# Fitting a Small Helical Binder to a Fungal FAS1 Domain

Consider a surface where a tryptophan, methionines and a leucine lie among lysines, an arginine and several acids. A binder has to cover the greasy atoms without stranding the charged ones away from water. That is our problem on this FAS1 domain-containing protein from Hypocreales.

Here is the target: MSPSSSSSSHEAQSQVQPAVLLIDILGTQRSLTTFFSLSRMRPETSEPLADANTKTTVLAPSNVAIEDLPRKPWENPDDYDALGSQAYDGSGGKDRADENMMRFVQAHLVIGHPSPSWEAGVKAKTAAGREIWWEEGKAGGQEGKRIVMPDGVEVERVASRVANGEVWILKGVLNPA

And here is our starting minibinder, 63 residues long: GISEKELKELFKETLEKMMPEYKSKVEKIYKKFLKWLKENNLKPSGIYRAYSFYLEFNLFKLQ

Structure prediction before any mutation:
Amino acid sequence: MSPSSSSSSHEAQSQVQPAVLLIDILGTQRSLTTFFSLSRMRPETSEPLADANTKTTVLAPSNVAIEDLPRKPWENPDDYDALGSQAYDGSGGKDRADENMMRFVQAHLVIGHPSPSWEAGVKAKTAAGREIWWEEGKAGGQEGKRIVMPDGVEVERVASRVANGEVWILKGVLNPA
Amino acid sequence: GISEKELKELFKETLEKMMPEYKSKVEKIYKKFLKWLKENNLKPSGIYRAYSFYLEFNLFKLQ
Repeated sequence: MSPSSSSSSHEAQSQVQPAVLLIDILGTQRSLTTFFSLSRMRPETSEPLADANTKTTVLAPSNVAIEDLPRKPWENPDDYDALGSQAYDGSGGKDRADENMMRFVQAHLVIGHPSPSWEAGVKAKTAAGREIWWEEGKAGGQEGKRIVMPDGVEVERVASRVANGEVWILKGVLNPA
Repeated sequence: GISEKELKELFKETLEKMMPEYKSKVEKIYKKFLKWLKENNLKPSGIYRAYSFYLEFNLFKLQ
């Protein structure tokens, strides 16, 4: 302690490097560029990625998983049923699409749990309010894989572990409710 | 119902939120968006079309 406080110019060259956070590394995953872009639209979903004091697990669907959806992430069939093909036109339509988008991203964030580890079978709540857990695959080529339940979505891999959480790449998408 | 000026402002706002690293290229990207609308016989009917372009643009980046 005492020796490190004695040299300001020398101390500037040897300053502690900033911790790497989710916001710093999520954009480096080429397969997650769509999800990362969506996560930055609203502070509710972007702020946890930059918050060093809260641990977040990002259950990020790959670009392929999002592309394979029968509807875009901002689309809700209830909106089409109520409002027809113009459901997302105008400023009211923008607000509906933005809200649906936020819910989509929130379904893939576990904020404040699990830390330091999220063990198999342990229930967690997504930012969308839905209860999920993961199980280890037992057979059928999924041995040693994590499967996010209840949706049954396989984790392709745990891509990163950083100071404020983890990024898991999913082969599919999770439902917000 | 949406004016060209209003569409451009909504497009810029969306781009800045979702892909801030492209903020300096907004004019070029907006021109590509308009060309894409024309080529697909799509009306600029609101943010839904901007989202579709945004997702396709991201997917092209991966290719």

Every structure and outcome we discuss is a model's prediction, plausible but untested by experiment.

At the outset, the binder's first helix and the following loop meet the target around Arg40 and Met41, while its third helix runs past the target's Trp74. Each candidate is built on the current lead, the best design so far, and compared with it.

## K17E+M19G

Per the model, K17E+M19G probably impairs recognition of the target. The binder's Lys17 sits in the first helix near the target's Lys94, so reversing its charge looks attractive. Loop residue Met19 only grazes the target's Ser37 and Arg40. Yet the candidate has no reliable docking, and we cannot separate the charge reversal from the added flexibility of glycine.

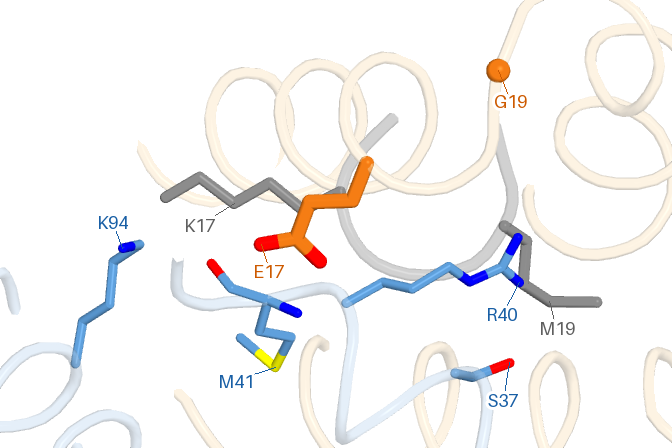
K17E+M19G is laid onto the earlier pose, with old side chains gray, new ones orange, and the target's Ser37, Arg40, Met41 and Lys94 blue. Throughout, dashed lines are the polar contacts of just the one model drawn; the text goes by what most predictions agree on, which may be fewer bonds.

## S45Y+Y51V

With S45Y+Y51V in place, the binder appears to underperform the current lead. Its Tyr51, on the third helix, normally lies against the target's Met41, Trp74, Ala97 and Met101 and hydrogen-bonds to Asp98. Valine has neither that reach nor a hydroxyl. The other mutation adds bulk to a loop skimming the target's Asp89 and Gly90. No dependable pose emerges, and either could be responsible.

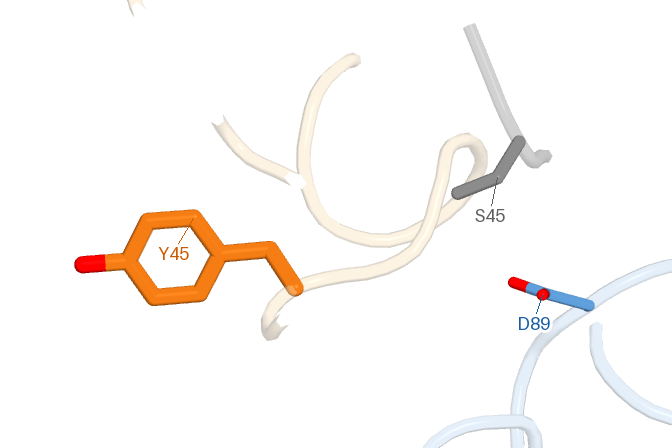
S45Y is overlaid on the earlier pose beside the target's Asp89.

## I47L+Y51F

I47L+Y51F leaves the binder's predicted hold on the target looser. Both changes are conservative: leucine reshapes a third-helix side chain resting on the target's Lys94, and phenylalanine keeps the ring but cannot hydrogen-bond to the target's Asp98. Even so, the model cannot place this candidate with confidence.

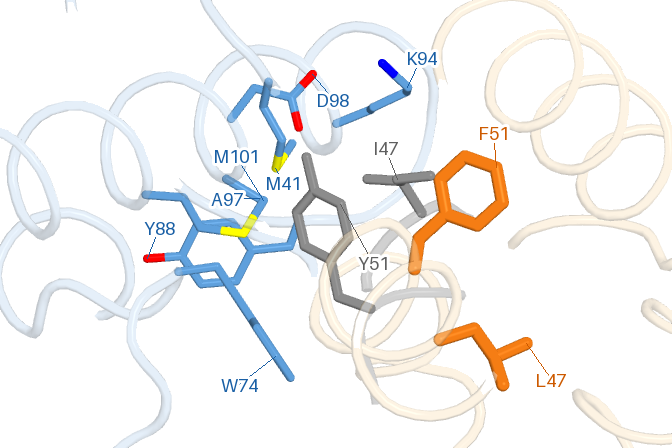
I47L+Y51F is shown with target residues including Trp74, Lys94 and Asp98.

## S45K+Y51F

Predicted affinity for the S45K+Y51F variant goes down. A lysine in the binder's loop might pair with the target's Asp89, but there is no trustworthy pose to inspect. Suspicion falls on the recurring loss of the binder's Tyr51 hydroxyl, though so far it has always had company.

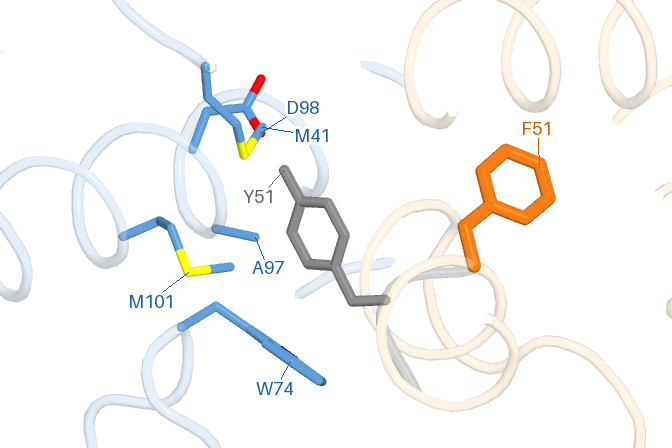
Y51F is superimposed on the earlier pose among the target's Met41, Trp74, Ala97, Asp98 and Met101.

## S24G

S24G, applied to this binder, yields a much tighter predicted complex. Neither serine nor glycine at this loop position keeps contact with the target, but the pose shifts. The binder's Tyr51 leaves the target's Trp74 to lie against Lys94 and Asp98, and binder Leu55 reaches target Met101. Binder Lys17 moves away from the like charge of target Lys94, while binder Met18 loses target Leu38.

Glycine allows backbone angles that other residues resist, so it may let the helices settle more comfortably. We carry S24G forward.

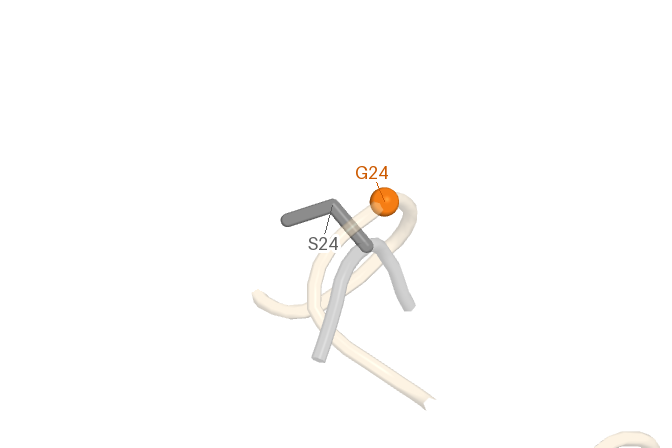
S24G is shown with no target residue near enough to draw.

## K23A+L34K

Here we examine K23A+L34K, and predicted binding is sharply diminished. Neither binder position has a lasting target contact, before or after, although binder Leu59 comes off the target's Trp74. The contacts explain little. Perhaps a charge replacing leucine in the second helix disturbs the binder's own core.

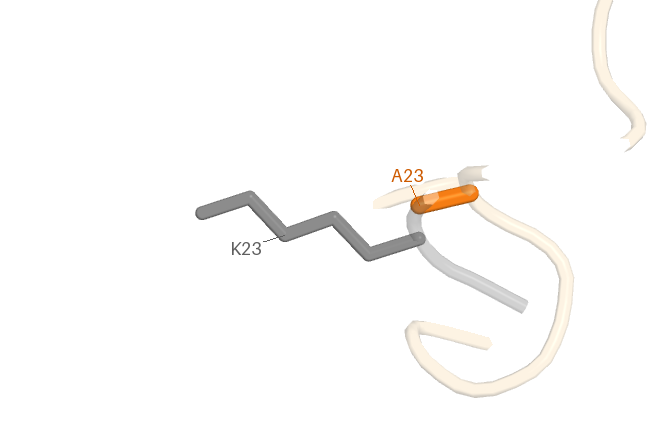
K23A appears alone, with the target too distant to draw.

## S52R

Per the model, S52R probably impairs recognition of the target severely. The binder's Ser52, on the third helix, hydrogen-bonds to the target's Trp74. Arginine replaces that compact hydroxyl with a long, charged side chain, and no convincing pose remains. It may be hard to accommodate in this particular arrangement.

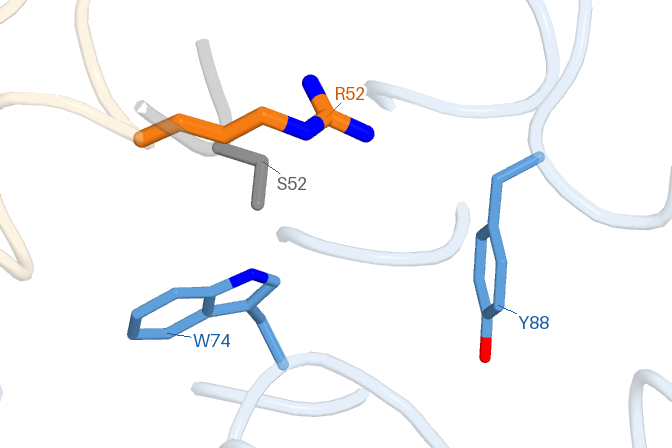
S52R is laid onto the earlier pose near the target's Trp74 and Tyr88.

## S45D+S52R

With S45D+S52R in place, the binder appears to outbind the current lead. The pose shifts, and the binder's Arg52 lies against the target's Trp74, a pairing that suits arginine's flat, positive end. Binder Asp45 touches target Asp89 and makes a backbone-to-backbone hydrogen bond with Gly90, where serine had no steady contact. Binder Tyr48 also hydrogen-bonds to target Asp89, and binder Tyr51 returns to target Trp74.

There are costs: the new arginine and aspartate approach like charges, the target's Lys72 and Asp89, and binder Leu55 leaves target Met101. Still, adding S45D turns a damaging mutation into a gain, perhaps by favoring a pose with room for arginine. We keep both.

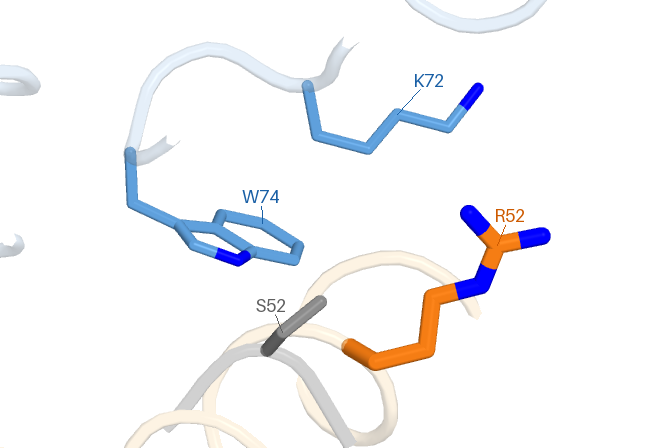
S52R is shown beside the target's Lys72 and Trp74, with the old binder laid onto the new pose.

## K25E+N58L

K25E+N58L leaves the binder's modelled hold on the target tighter. Its loop position 25 stays clear of the target. On the third helix, Asn58 only brushes the target's Thr33, Thr34 and Ser37, and leucine makes no persistent contact.

The pose moves again, however. Binder Tyr48 now hydrogen-bonds to the target's Glu75 and rests against Glu75 and Ala97. Binder Asp45 gives up its backbone bond but escapes the like charge of target Asp89. The benefit seems indirect, possibly helped by leucine's preference for helices, and we cannot credit either mutation alone. Both join the lead.

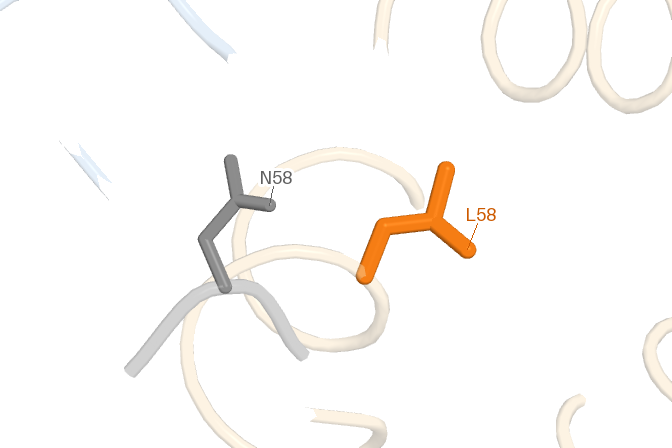
N58L is shown with the old binder laid onto the new pose and no target residue within drawing range.

## Y51L+R52Y

Predicted affinity for the Y51L+R52Y variant drops steeply. In the lead, binder Tyr51 lies along the target's Lys94, Asp98 and Met101, bonding to Asp98, while binder Arg52 covers target Trp74. This candidate removes the hydrogen-bond donor from one position and the positive charge from the next. A neighboring tyrosine evidently cannot compensate, and no credible docking results.

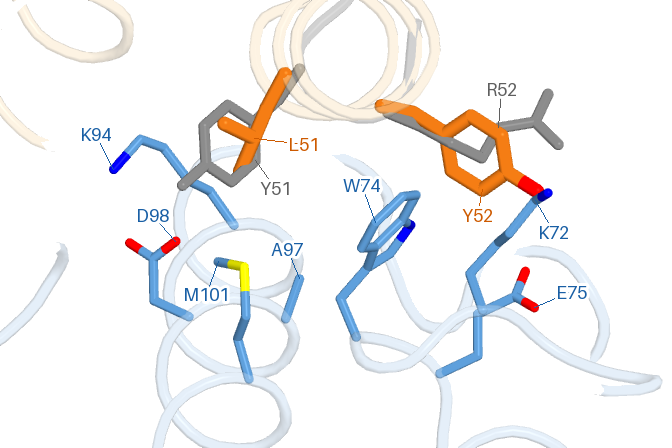
Y51L+R52Y is shown with target residues including Trp74, Lys94, Asp98 and Met101.

## L59T

L59T, applied to this binder, yields a looser predicted complex. Late in the third helix, Leu59 nestles against the target's Thr34, Leu38 and Trp74. Threonine preserves the backbone hydrogen bond to Thr34 but no longer reaches Leu38. The binder's Arg52 and Glu56 also slip off target Trp74. This patch seems to need a longer, greasier side chain.

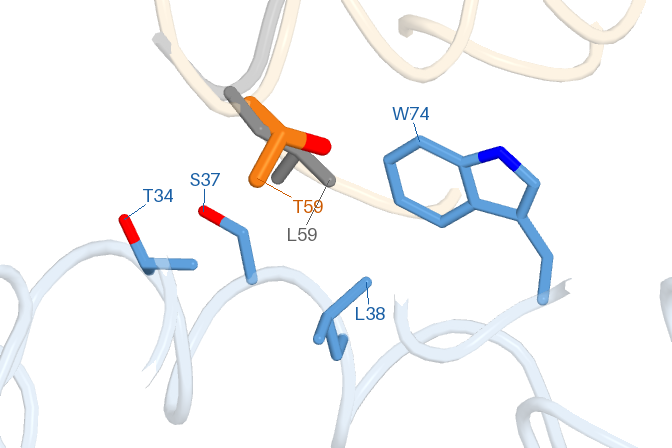
L59T faces the target's Thr34, Ser37, Leu38 and Trp74.

## V26S

Next comes V26S, and predicted binding is essentially unaffected. This position in the binder's second helix has no regular target contact with either side chain, which may explain why it tolerates a polar replacement. The lead keeps its valine.

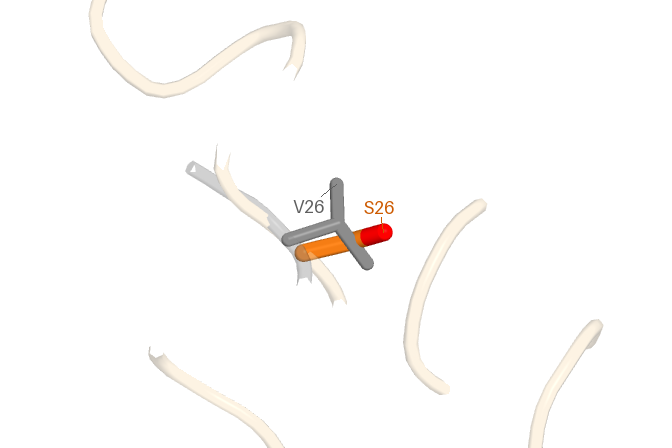
V26S is pictured without any target residue close enough to include.

## Y51F

Per the model, Y51F probably weakens recognition of the target. Now we see this mutation in isolation. The ring still touches the target's Lys94 and Met101 and picks up Met41, but it loses both its contact and its hydrogen bond with Asp98. Binder Leu59 also loses its backbone bond to target Thr34. We can infer that the hydroxyl matters, which fits every earlier replacement of this tyrosine.

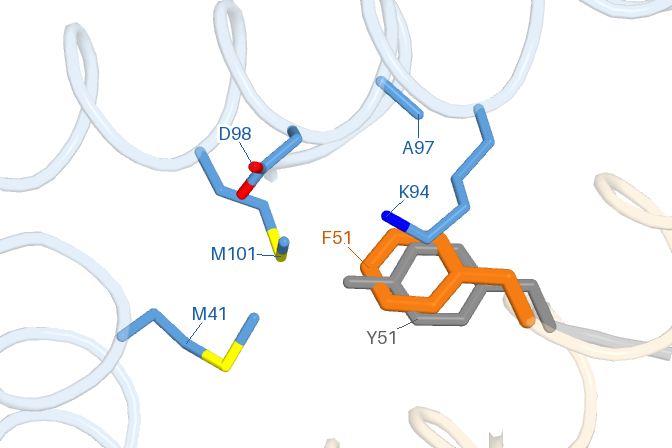
Y51F sits among the target's Met41, Lys94, Ala97, Asp98 and Met101.

## K23A+K43E

With K23A+K43E in place, the binder is predicted to roughly match the current lead. Both loop positions remain off the interface. Binder Tyr48 trades the target's Glu75 and Tyr88 for Gly90 and Ser91, so that particular hydrogen bond looks replaceable. Tolerance of K23A here also points toward L34K as the earlier problem, although the background has changed. We keep neither mutation.

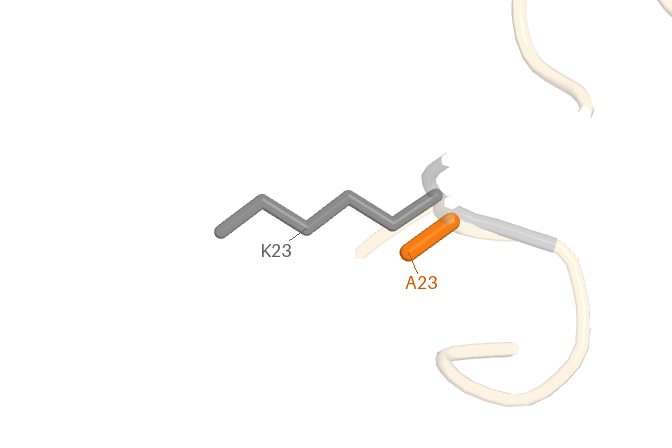
K23A is displayed with no target residue in drawing distance.

## Y48L+L55I

Y48L+L55I leaves the predicted hold on the target far looser. The binder's Tyr48 spans the target's Glu75, Tyr88 and Ala97, whereas leucine touches only Gly93 and offers no hydroxyl. Binder Ile55 retains leucine's partners, target Trp74 and Met101, but binder Leu59 loses its backbone bond to target Thr34. The missing ring is the more visible loss, though isoleucine's branching near the backbone could also unsettle the third helix.

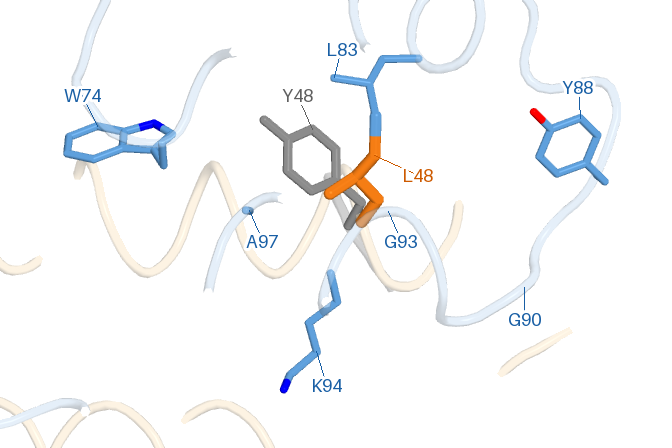
Y48L is shown with target residues including Trp74, Tyr88, Gly93 and Ala97.

## L55I+F60Y

Predicted affinity for the L55I+F60Y variant falls sharply. The binder's Phe60, on the third helix, fits against the target's Ile66, Glu67, Lys72 and Trp74. Tyrosine keeps only Glu67, perhaps because its hydroxyl is awkward to bury there. Binder Ile55 holds target Trp74 but loses Met101, and the backbone bond to target Thr34 disappears again. L55I recurs across these large declines, but neither isolates it.

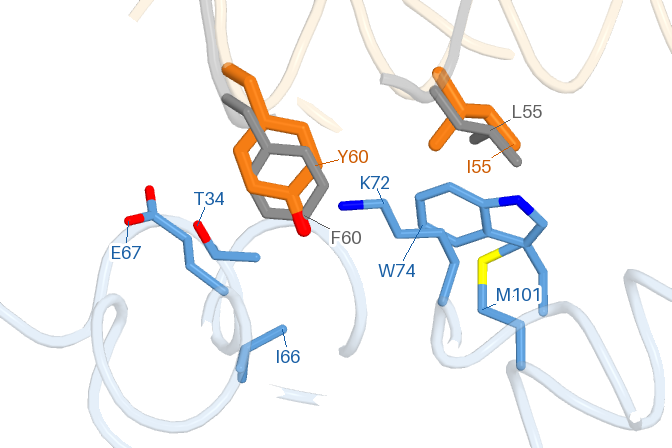
L55I+F60Y is shown with the target's Thr34, Ile66, Glu67, Lys72, Trp74 and Met101.

## M18H+L55R

M18H+L55R, applied to this binder, is expected to yield a much looser complex. Its Met18, in the first helix, lies against the target's Ser37 and Met41, with a backbone hydrogen bond to Arg40. Histidine is stiffer and more polar, while arginine brings a charge to where leucine meets the target's Trp74 and Met101. Either could spoil a hydrophobic contact, and the model settles on no reliable pose.

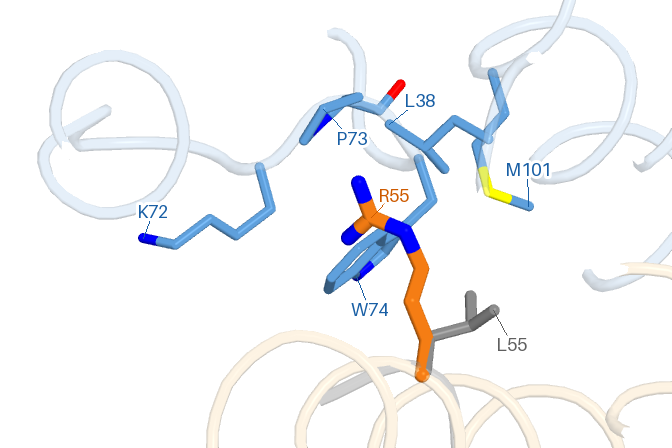
L55R is overlaid on the earlier pose near the target's Leu38, Lys72, Pro73, Trp74 and Met101.

## What this target asks of a binder

The best design carries S24G+K25E+S45D+S52R+N58L. It has a confidently modelled interface and is predicted to bind far better than the start.

Its sequence is: GISEKELKELFKETLEKMMPEYKGEVEKIYKKFLKWLKENNLKPDGIYRAYRFYLEFLLFKLQ

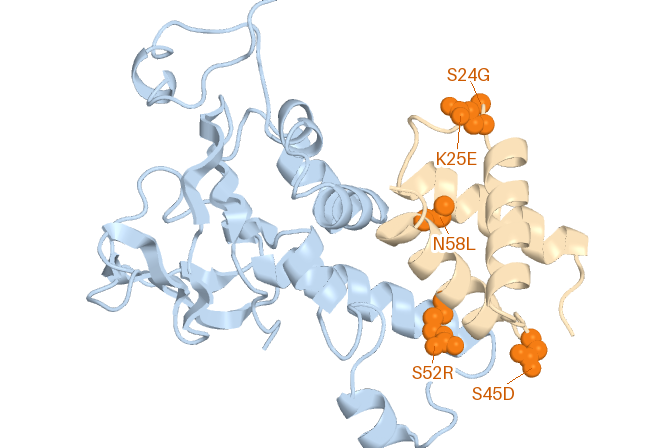
The final complex shows the target in pale blue, the binder in pale orange, and side chains that differ from the start as orange spheres.

The predictions favor a third helix that surrounds the target's Trp74, here using the binder's Arg52, Leu55, Glu56, Leu59 and Phe60. The clearest side-chain preferences are tyrosine at binder position 51, donating a hydrogen bond to target Asp98, and leucine at 59, reaching target Leu38. Paired mutations also suggest keeping the binder's Tyr48, Leu55 and Phe60, along with Met18 against target Met41. The binder's Glu21 adds a salt bridge to target Arg40, though no candidate tests it.

Away from direct contact, the predictions favor glycine at binder position 24 and, as a pair, Glu25 and Leu58. They favor Arg52 when Asp45 accompanies it. They argue against introducing that arginine alone, stripping the hydroxyl from the binder's Tyr51, or making its hydrophobic contacts smaller or more polar.